Researcher: The target is Regulator of ribonuclease activity B: MKDQILLAQQDTQTIIEELLDDGSDPHALYLIEHHISSENFDNLEKVAVEAYKLGYEATDPDEDVDDAGNVVIGFDIVSEVPLDAELINAQIAQIITLTEQFGVNYDGWGTYYEDGSDELYDENQETETIH

The starting nanobody, numbered sequentially, is: QVQLVESGGGLVQAGGTLKLSCAASGSISLFNSMAWYRQAPGKQRELVASITSGGRTDYADSVKGRFTISKDNAENTLYLRMNSLKPEDTAVYYCKAKRYGIGSGRDYWGQGTQVTVSS

Backbone model:
């Protein structure tokens, strides 16, 4: 739904700023993980199939219990992209649209700090603030 | 996907000390924050202590001055040192790691370790 998409998109720039304030590499590729869940595994599989057609990967499903005590199944729809709010927000809109189409939950998204220390040509991007 | 495994729980008399560990299968330096939660029988899970990527800590009022959270990024392990234990501290203790992002679906949880404090 349009309102759900806007609510999910409103924090993306703040999260990017938080990563950069913590010293994360602004030029790295980031693994963006969108978490979806349902009591109905068949509906989750349909989302995964459509996401594959759009260029995403899916992680293995897990079983869990939500805050209300319901058994749910969930997994992540993932991609590697530049740290770009417009790109991430486009993914949010795309994945929420799929989850609404198939009646599954969109649980949010996450990513990880990237220190850039593995880049051969950028050894000067230092961790000088530590050690 | 990161796995979190808690250990160090057990039975202890009131006034005693325990040190809990949470071993991660991946680098804990990548997370926004980590935390310990606990759940006593018949109660909701509650935050005990948290530590941010930069090392800032926060504690529930009920454990301030008695518990210390810490982490070792090189060993990918989170710790909770619990001093002056009380019967009210009896609970299953859970490790949590939080990624950068929105929503609860990105939290990683351990399966928990039991702490029992006898009077």
């Amino acid at each position: 739904m349009k309102d759900q998409i806007l609510l999910a998109q409103q924090d993306t720039q703040t999260i990017i700023e938080e990563l950069l304030d913590d010293g994360s590499d602004p030029h790295a590729l980031y693994l963006i993980e969108h978490h979806i869940s349902s009591e109905n595994f068949d509906n989750l599989e349909k989302v995964a199939v459509e996401a594959y057609k759009l260029g995403y990967e899916a992680t293995d499903p897990d079983e869990d219990v939500d805050d209300a005590g319901n058994v749910v199944i969930g997994f992540d729809i993932v991609s590697e992209v530049p740290l770009d709010a417009e790109l991430i927000n486009a993914q949010i809109a795309q994945i929420i649209t799929l989850t609404e189409q198939f009646g599954v939950n969109y649980d949010g998204w996450g990513t990880y700090y990237e220190d850039g220390s593995d880049e051969l040509y950028d050894e000067n991007q230092e961790t000088e603030t530590i050690h | 996907q990161v796995q979190l495994v808690e250990s160090g729980g057990g039975l202890v008399q009131a006034g005693g000390t325990l040190k809990l560990s949470c071993a991660a299968s991946g680098s804990i330096s990548l997370f926004n924050s980590m935390a310990w939660y606990r759940q006593a029988p018949g109660k909701q899970r509650e935050l005990v202590a948290s530590i941010t990527s930069g090392g800032r800590t926060d504690y529930a009022d009920s454990v301030k001055g008695r518990f210390t959270i810490s982490k070792d990024n090189a060993e990918n392990t989170l710790y909770l040192r619990m001093n002056s234990l009380k019967p009210e501290d009896t609970a299953v203790y859970y490790c949590k790691a939080k990624r950068y992002g929105i929503g609860s679906g990105r939290d990683y949880w351990g399966q928990g370790t039991q702490v029992t404090v006898s009077s």

Modeller: All structures here, and all gains or losses in binding, are computed rather than measured.

Researcher: The first design changes L to R at position 30 in CDR1. The leucine rests against target Y112 and Y113, hydrogen-bonding to Y113 backbone to backbone. Does the variant retain less affinity?

Modeller: No, predicted affinity is about the same, so the starting sequence remains our template. Arginine keeps those contacts and adds a salt bridge to target E114, which apparently brings little.

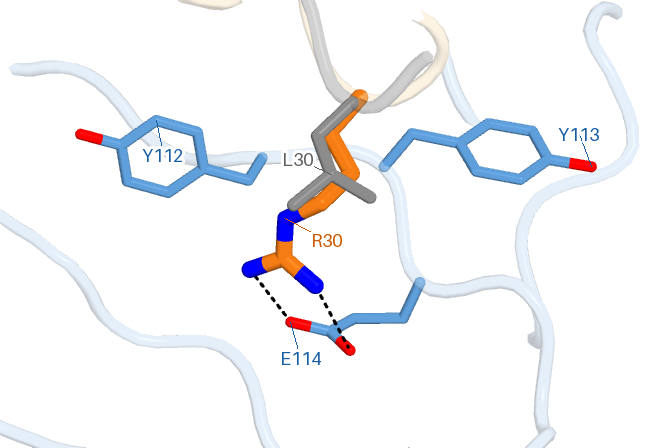
L to R at position 30 beside target Y112, Y113 and E114, with the old side chain gray, the new one orange and target residues blue. Only one of the repeated predictions is pictured each time, with dashes for its possible hydrogen bonds; the discussion ignores those that don't recur across predictions.

Researcher: Binder R99, in CDR3, forms salt bridges with target E33 and D76 and leans on Y112. Predict the consequence of R to S at position 99.

Modeller: Probably weaker engagement. Serine still touches Y112 but loses the salt bridges, suggesting that this acidic patch favors a positive partner.

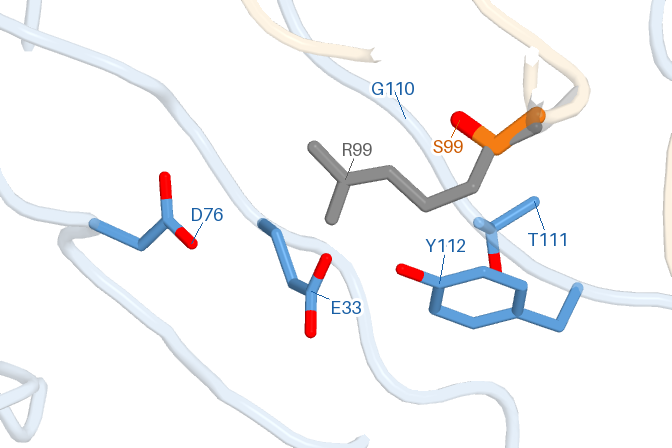
R to S at position 99, with target E33, D76 and Y112.

Researcher: The CDR3 glycine at 105 grazes target H35 and D107. Is G to V there predicted to strengthen or weaken binding?

Modeller: Predicted to weaken it. Valine packs against those residues, but binder L30 loses its packing with target Y113, and binder R99 its bridge to D76. The branched side chain may shift how the nanobody sits.

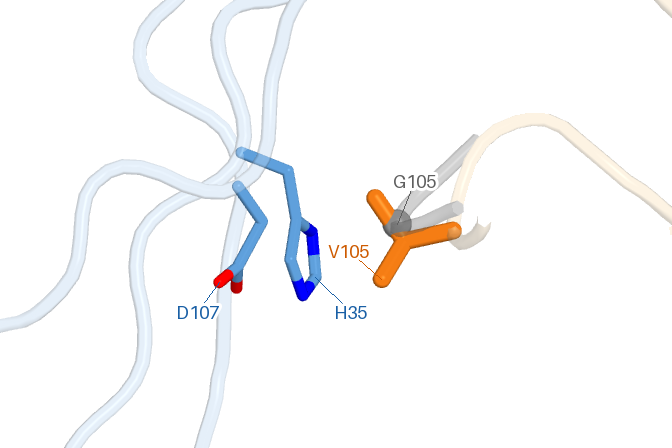
G to V at position 105, with target H35 and D107.

Researcher: Is the binder improved by G to K at position 101? This CDR3 glycine lightly brushes target I15, W109 and G110.

Modeller: It appears not; predicted binding worsens sharply, and no reliable complex emerges. There may be no room for lysine where the target's helix meets its strand.

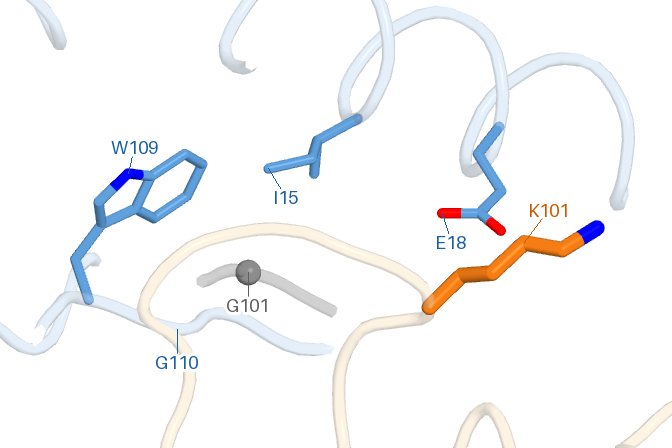
G to K at position 101, overlaid on the template's pose, with target I15, W109 and G110.

Researcher: Binder I102, in CDR3, sits against target A8, G108 and W109, with a backbone hydrogen bond to W109. What happens to binding with I to L?

Modeller: It likely goes down. Leucine keeps everything except the G108 contact, so isoleucine's branching near the backbone seems to fit this surface better.

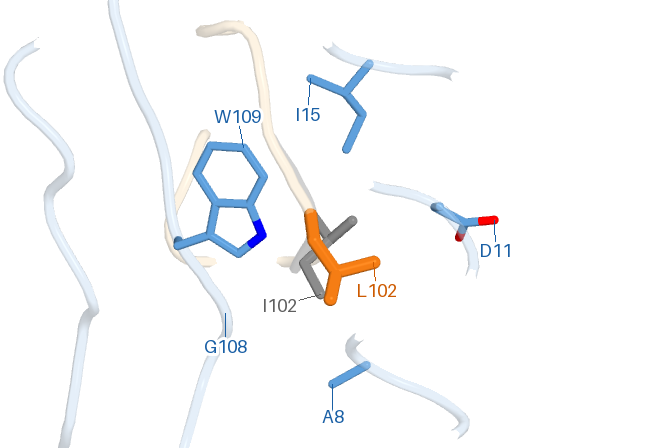
I to L at position 102, with target A8, G108 and W109.

Researcher: Does L to T at position 30, the leucine against target Y112 and Y113, leave less affinity than the template has?

Modeller: No, it is predicted to retain about the same. Threonine gives up packing on Y113 but keeps the Y112 contact and the backbone bond, which may matter more.

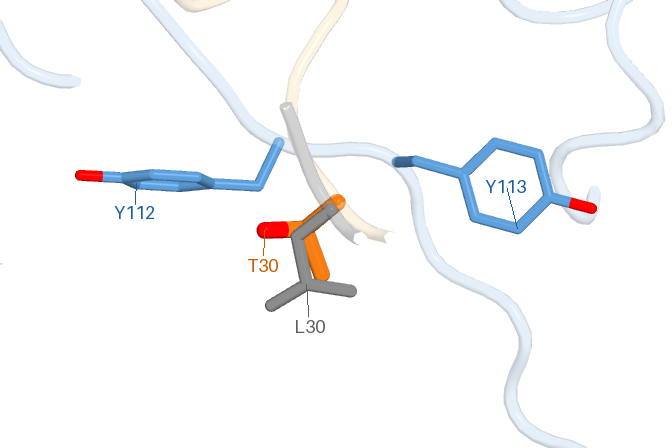
L to T at position 30, with target Y112 and Y113.

Researcher: Predict the effect of R to K at position 99, where arginine pairs with target E33 and D76 and touches Y112.

Modeller: Probably stronger engagement, and this becomes the template. Lysine loses D76, keeps E33 and Y112, and adds packing against target G110. Its slimmer tip may fit better while still supplying the charge.

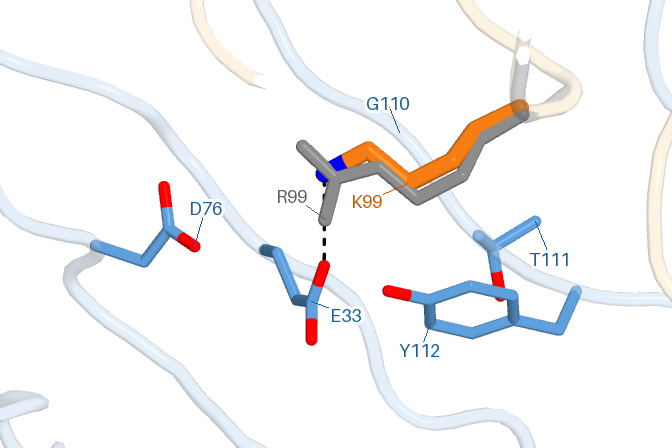
R to K at position 99, with target E33, D76, G110 and Y112.

Researcher: Binder Y100, in CDR3, lies against target E18, L19, D22, T111 and Y113, hydrogen-bonding to D22 and, through its backbone, to T111. Should Y to G strengthen or weaken binding?

Modeller: It is predicted to weaken it greatly, leaving no trustworthy pose. Glycine removes the ring spanning the target's helix and strand, which is probably a central anchor.

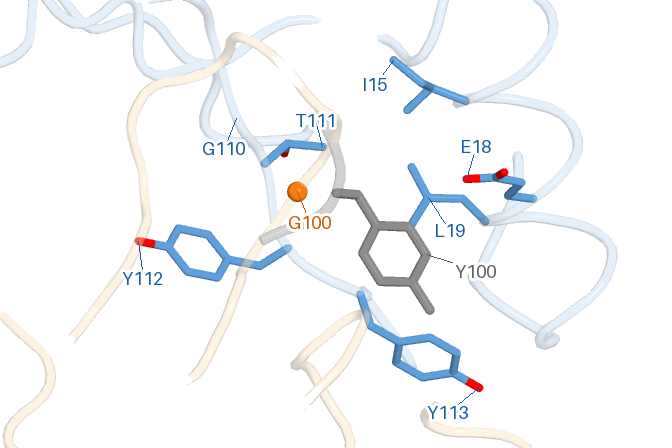
Y to G at position 100, overlaid on the template's pose, with target E18, L19, T111 and Y113.

Researcher: Does G to H at position 103 improve the binder? That CDR3 glycine only skims target D107.

Modeller: It appears not; predicted binding worsens. Histidine makes no closer contact, and binder K99 loses its packing against target G110. Perhaps the loop needs glycine's flexibility here.

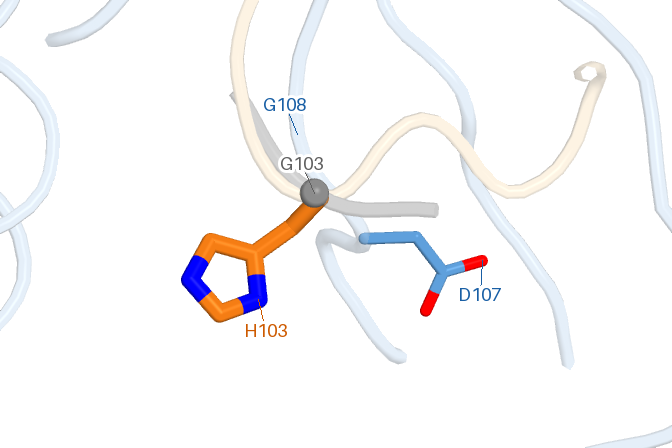
G to H at position 103, with target D107 and G108.

Researcher: In CDR2, binder S53 hydrogen-bonds to target D22. What happens to binding with S to R?

Modeller: It likely goes up, and the template now carries R53 alongside K99. Arginine trades the hydrogen bond for packing against target Y113. No salt bridge appears, so reaching that ring is the likelier benefit.

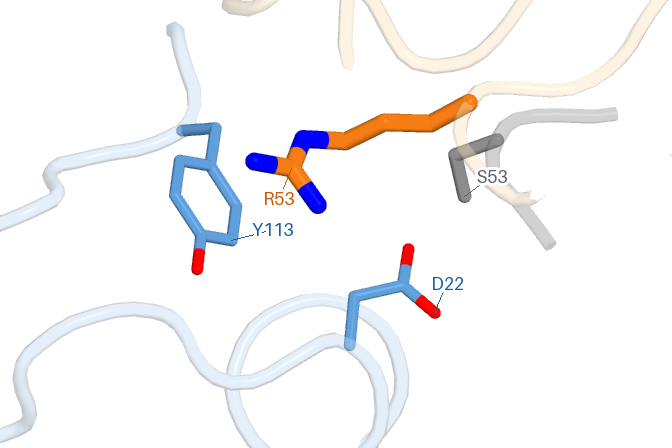
S to R at position 53, with target D22 and Y113.

Researcher: On this template, binder K99 pairs with target E33 and touches G110 and Y112. Does reverting K to R leave less affinity?

Modeller: Yes, it is predicted to retain less. Arginine keeps all those contacts and regains the bridge to target D76, so the contacts alone don't explain the preference for lysine.

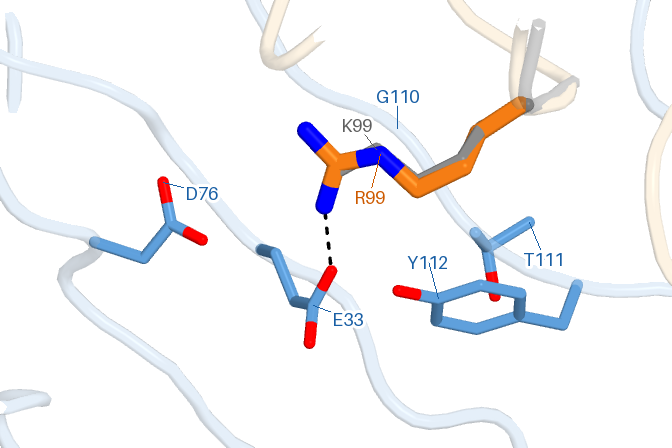
K to R at position 99, with target E33, D76, G110 and Y112.

Researcher: Predict the consequence of L to E at position 30, again replacing the leucine against target Y112 and Y113.

Modeller: Probably no change in engagement, so leucine stays. Glutamate keeps the Y112 contact and backbone bond but loses packing on Y113, while binder Y100 loses a contact it had gained with target Y112. The backbone bond survives every substitution tried here, which may explain the tolerance.

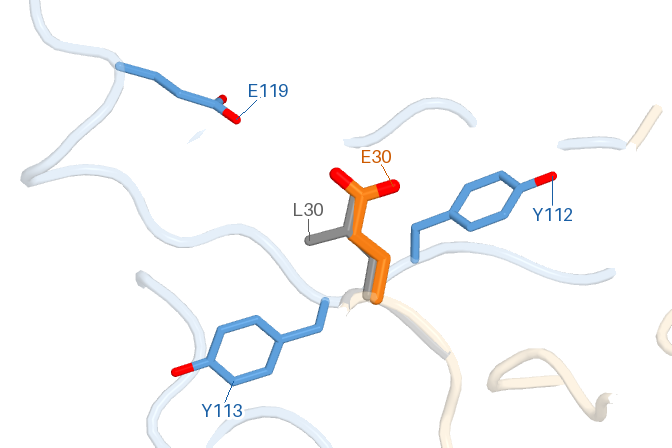
L to E at position 30, with target Y112, Y113 and E119.

Researcher: Is G to F at position 101, the glycine brushing target I15, W109 and G110, expected to strengthen or weaken binding?

Modeller: Expected to weaken it severely, with no convincing docked arrangement. A hydrophobic ring fares as badly as lysine, pointing to lack of space more than charge.

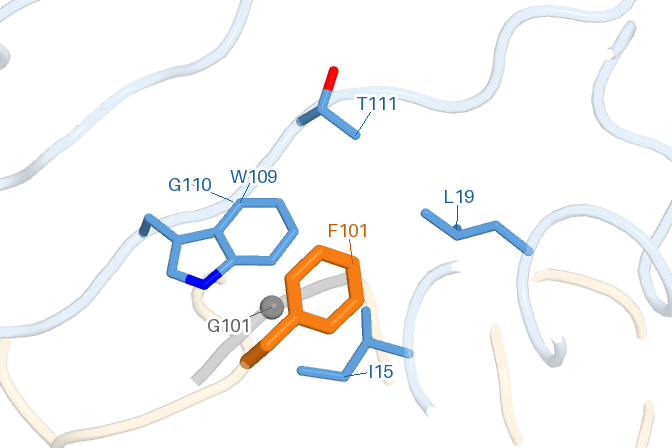
G to F at position 101, with target I15, L19, W109 and G110.

Researcher: Is the binder improved by G to P at that same position, with the same neighbors?

Modeller: It appears not; predicted binding again falls steeply, without a dependable pose. Even compact proline adds bulk, and it restricts the backbone. Glycine may be needed for both its size and its conformation.

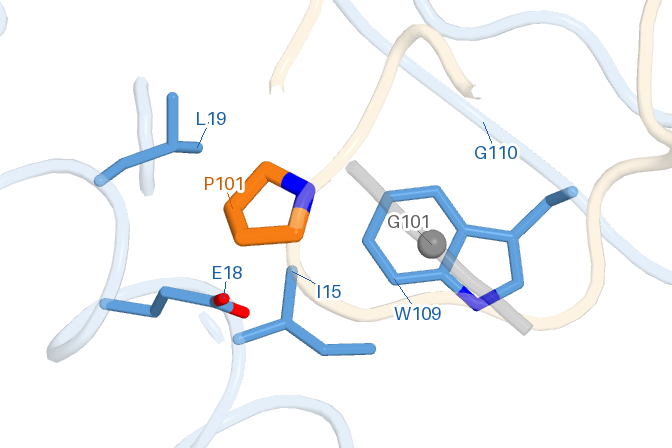
G to P at position 101, overlaid on the template's pose, with target I15, W109 and G110.

Researcher: What happens to binding with R to L at position 53, where arginine lies against target Y113?

Modeller: It likely stays put, and the template keeps arginine. Leucine also packs against Y113, supporting the idea that contact with the ring matters more than charge.

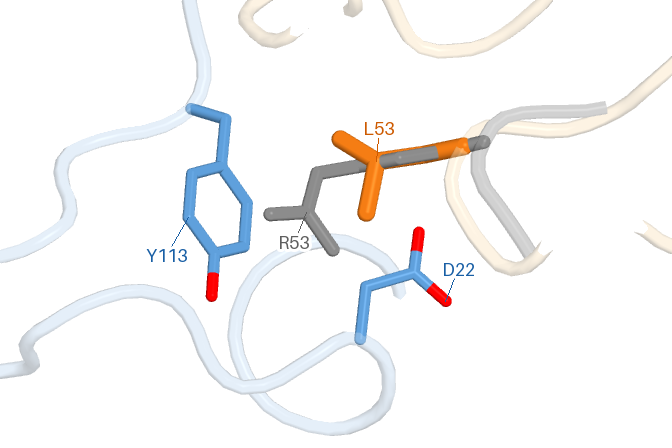
R to L at position 53, with target D22 and Y113.

Researcher: Binder Y100 contacts target E18, L19, D22 and T111 through Y113, with hydrogen bonds to D22 and T111. Does Y to P leave less affinity?

Modeller: Yes, far less is predicted, and the complex cannot be placed reliably. Like glycine, proline lacks the aromatic ring and hydroxyl. It also has no backbone NH, which could disrupt pairing with T111.

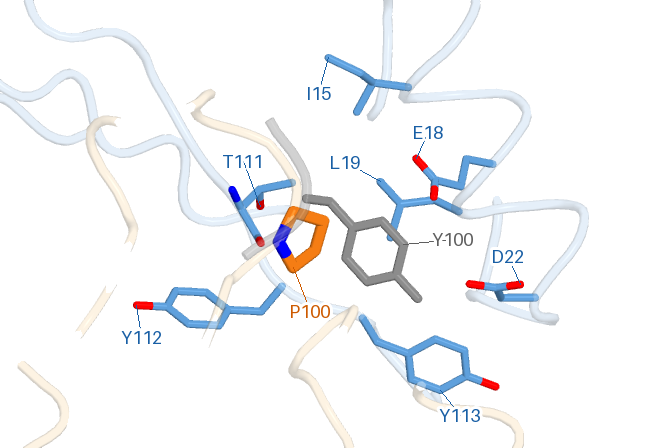
Y to P at position 100, overlaid on the template's pose, with target E18, L19, D22, T111 and Y113.

Researcher: Binder N32, in CDR1, hydrogen-bonds to target E18. Predict the consequence of N to F.

Modeller: Probably stronger engagement, so F32 joins the template. Phenylalanine packs against E18 instead. Covering the glutamate's nonpolar stem may be worth more than a hydrogen bond that competes with water.

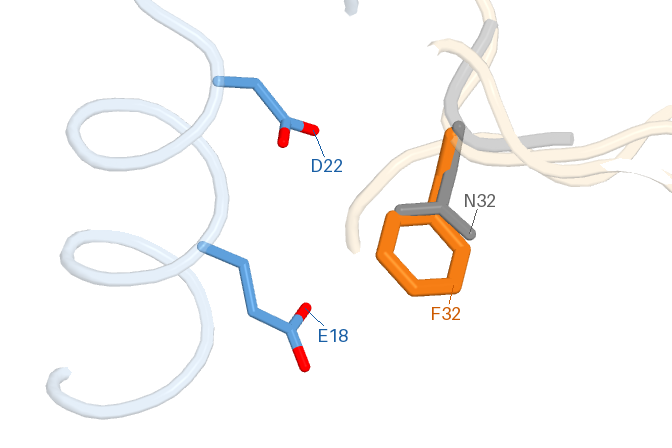
N to F at position 32, with target E18 and D22.

Researcher: Which design is best overall?

Modeller: The one with F32, R53 and K99, predicted to bind far better than the start, with a confidently modelled interface: QVQLVESGGGLVQAGGTLKLSCAASGSISLFFSMAWYRQAPGKQRELVASITRGGRTDYADSVKGRFTISKDNAENTLYLRMNSLKPEDTAVYYCKAKKYGIGSGRDYWGQGTQVTVSS

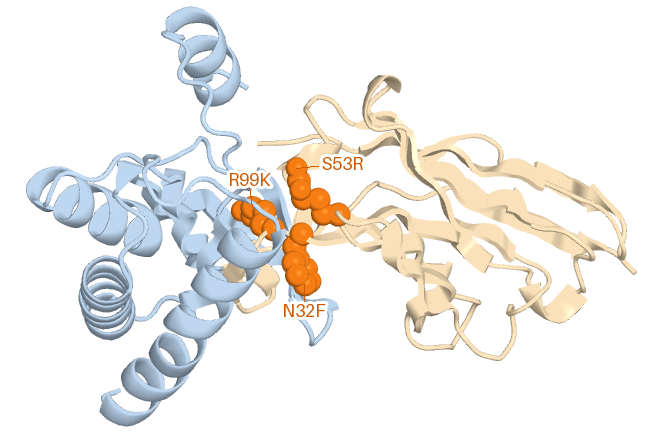
The final complex, with the target pale blue, the binder pale orange and side chains differing from the start as orange spheres.

Researcher: What does this target want from a binder?

Modeller: The predictions favor a CDR3 that follows the target's strand, with binder Y100, I102, S104 and G105 making backbone hydrogen bonds to target T111, W109 and D107. In the binder, they favor lysine at 99 facing target E33, tyrosine at 100 reaching the helix, isoleucine at 102, and glycine at 101, 103 and 105.

Around that core, they favor packing over the original hydrogen bonds: phenylalanine at 32 against target E18, and arginine or leucine at 53 against target Y113. Binder F31 and Y108 also contact target Y112 but are untested, while position 30 accepts varied side chains.

Above all, the predictions argue against replacing binder Y100 or G101. They also discourage bulk at 103 or 105, losing the charge at 99, and assuming that an extra salt bridge means tighter binding.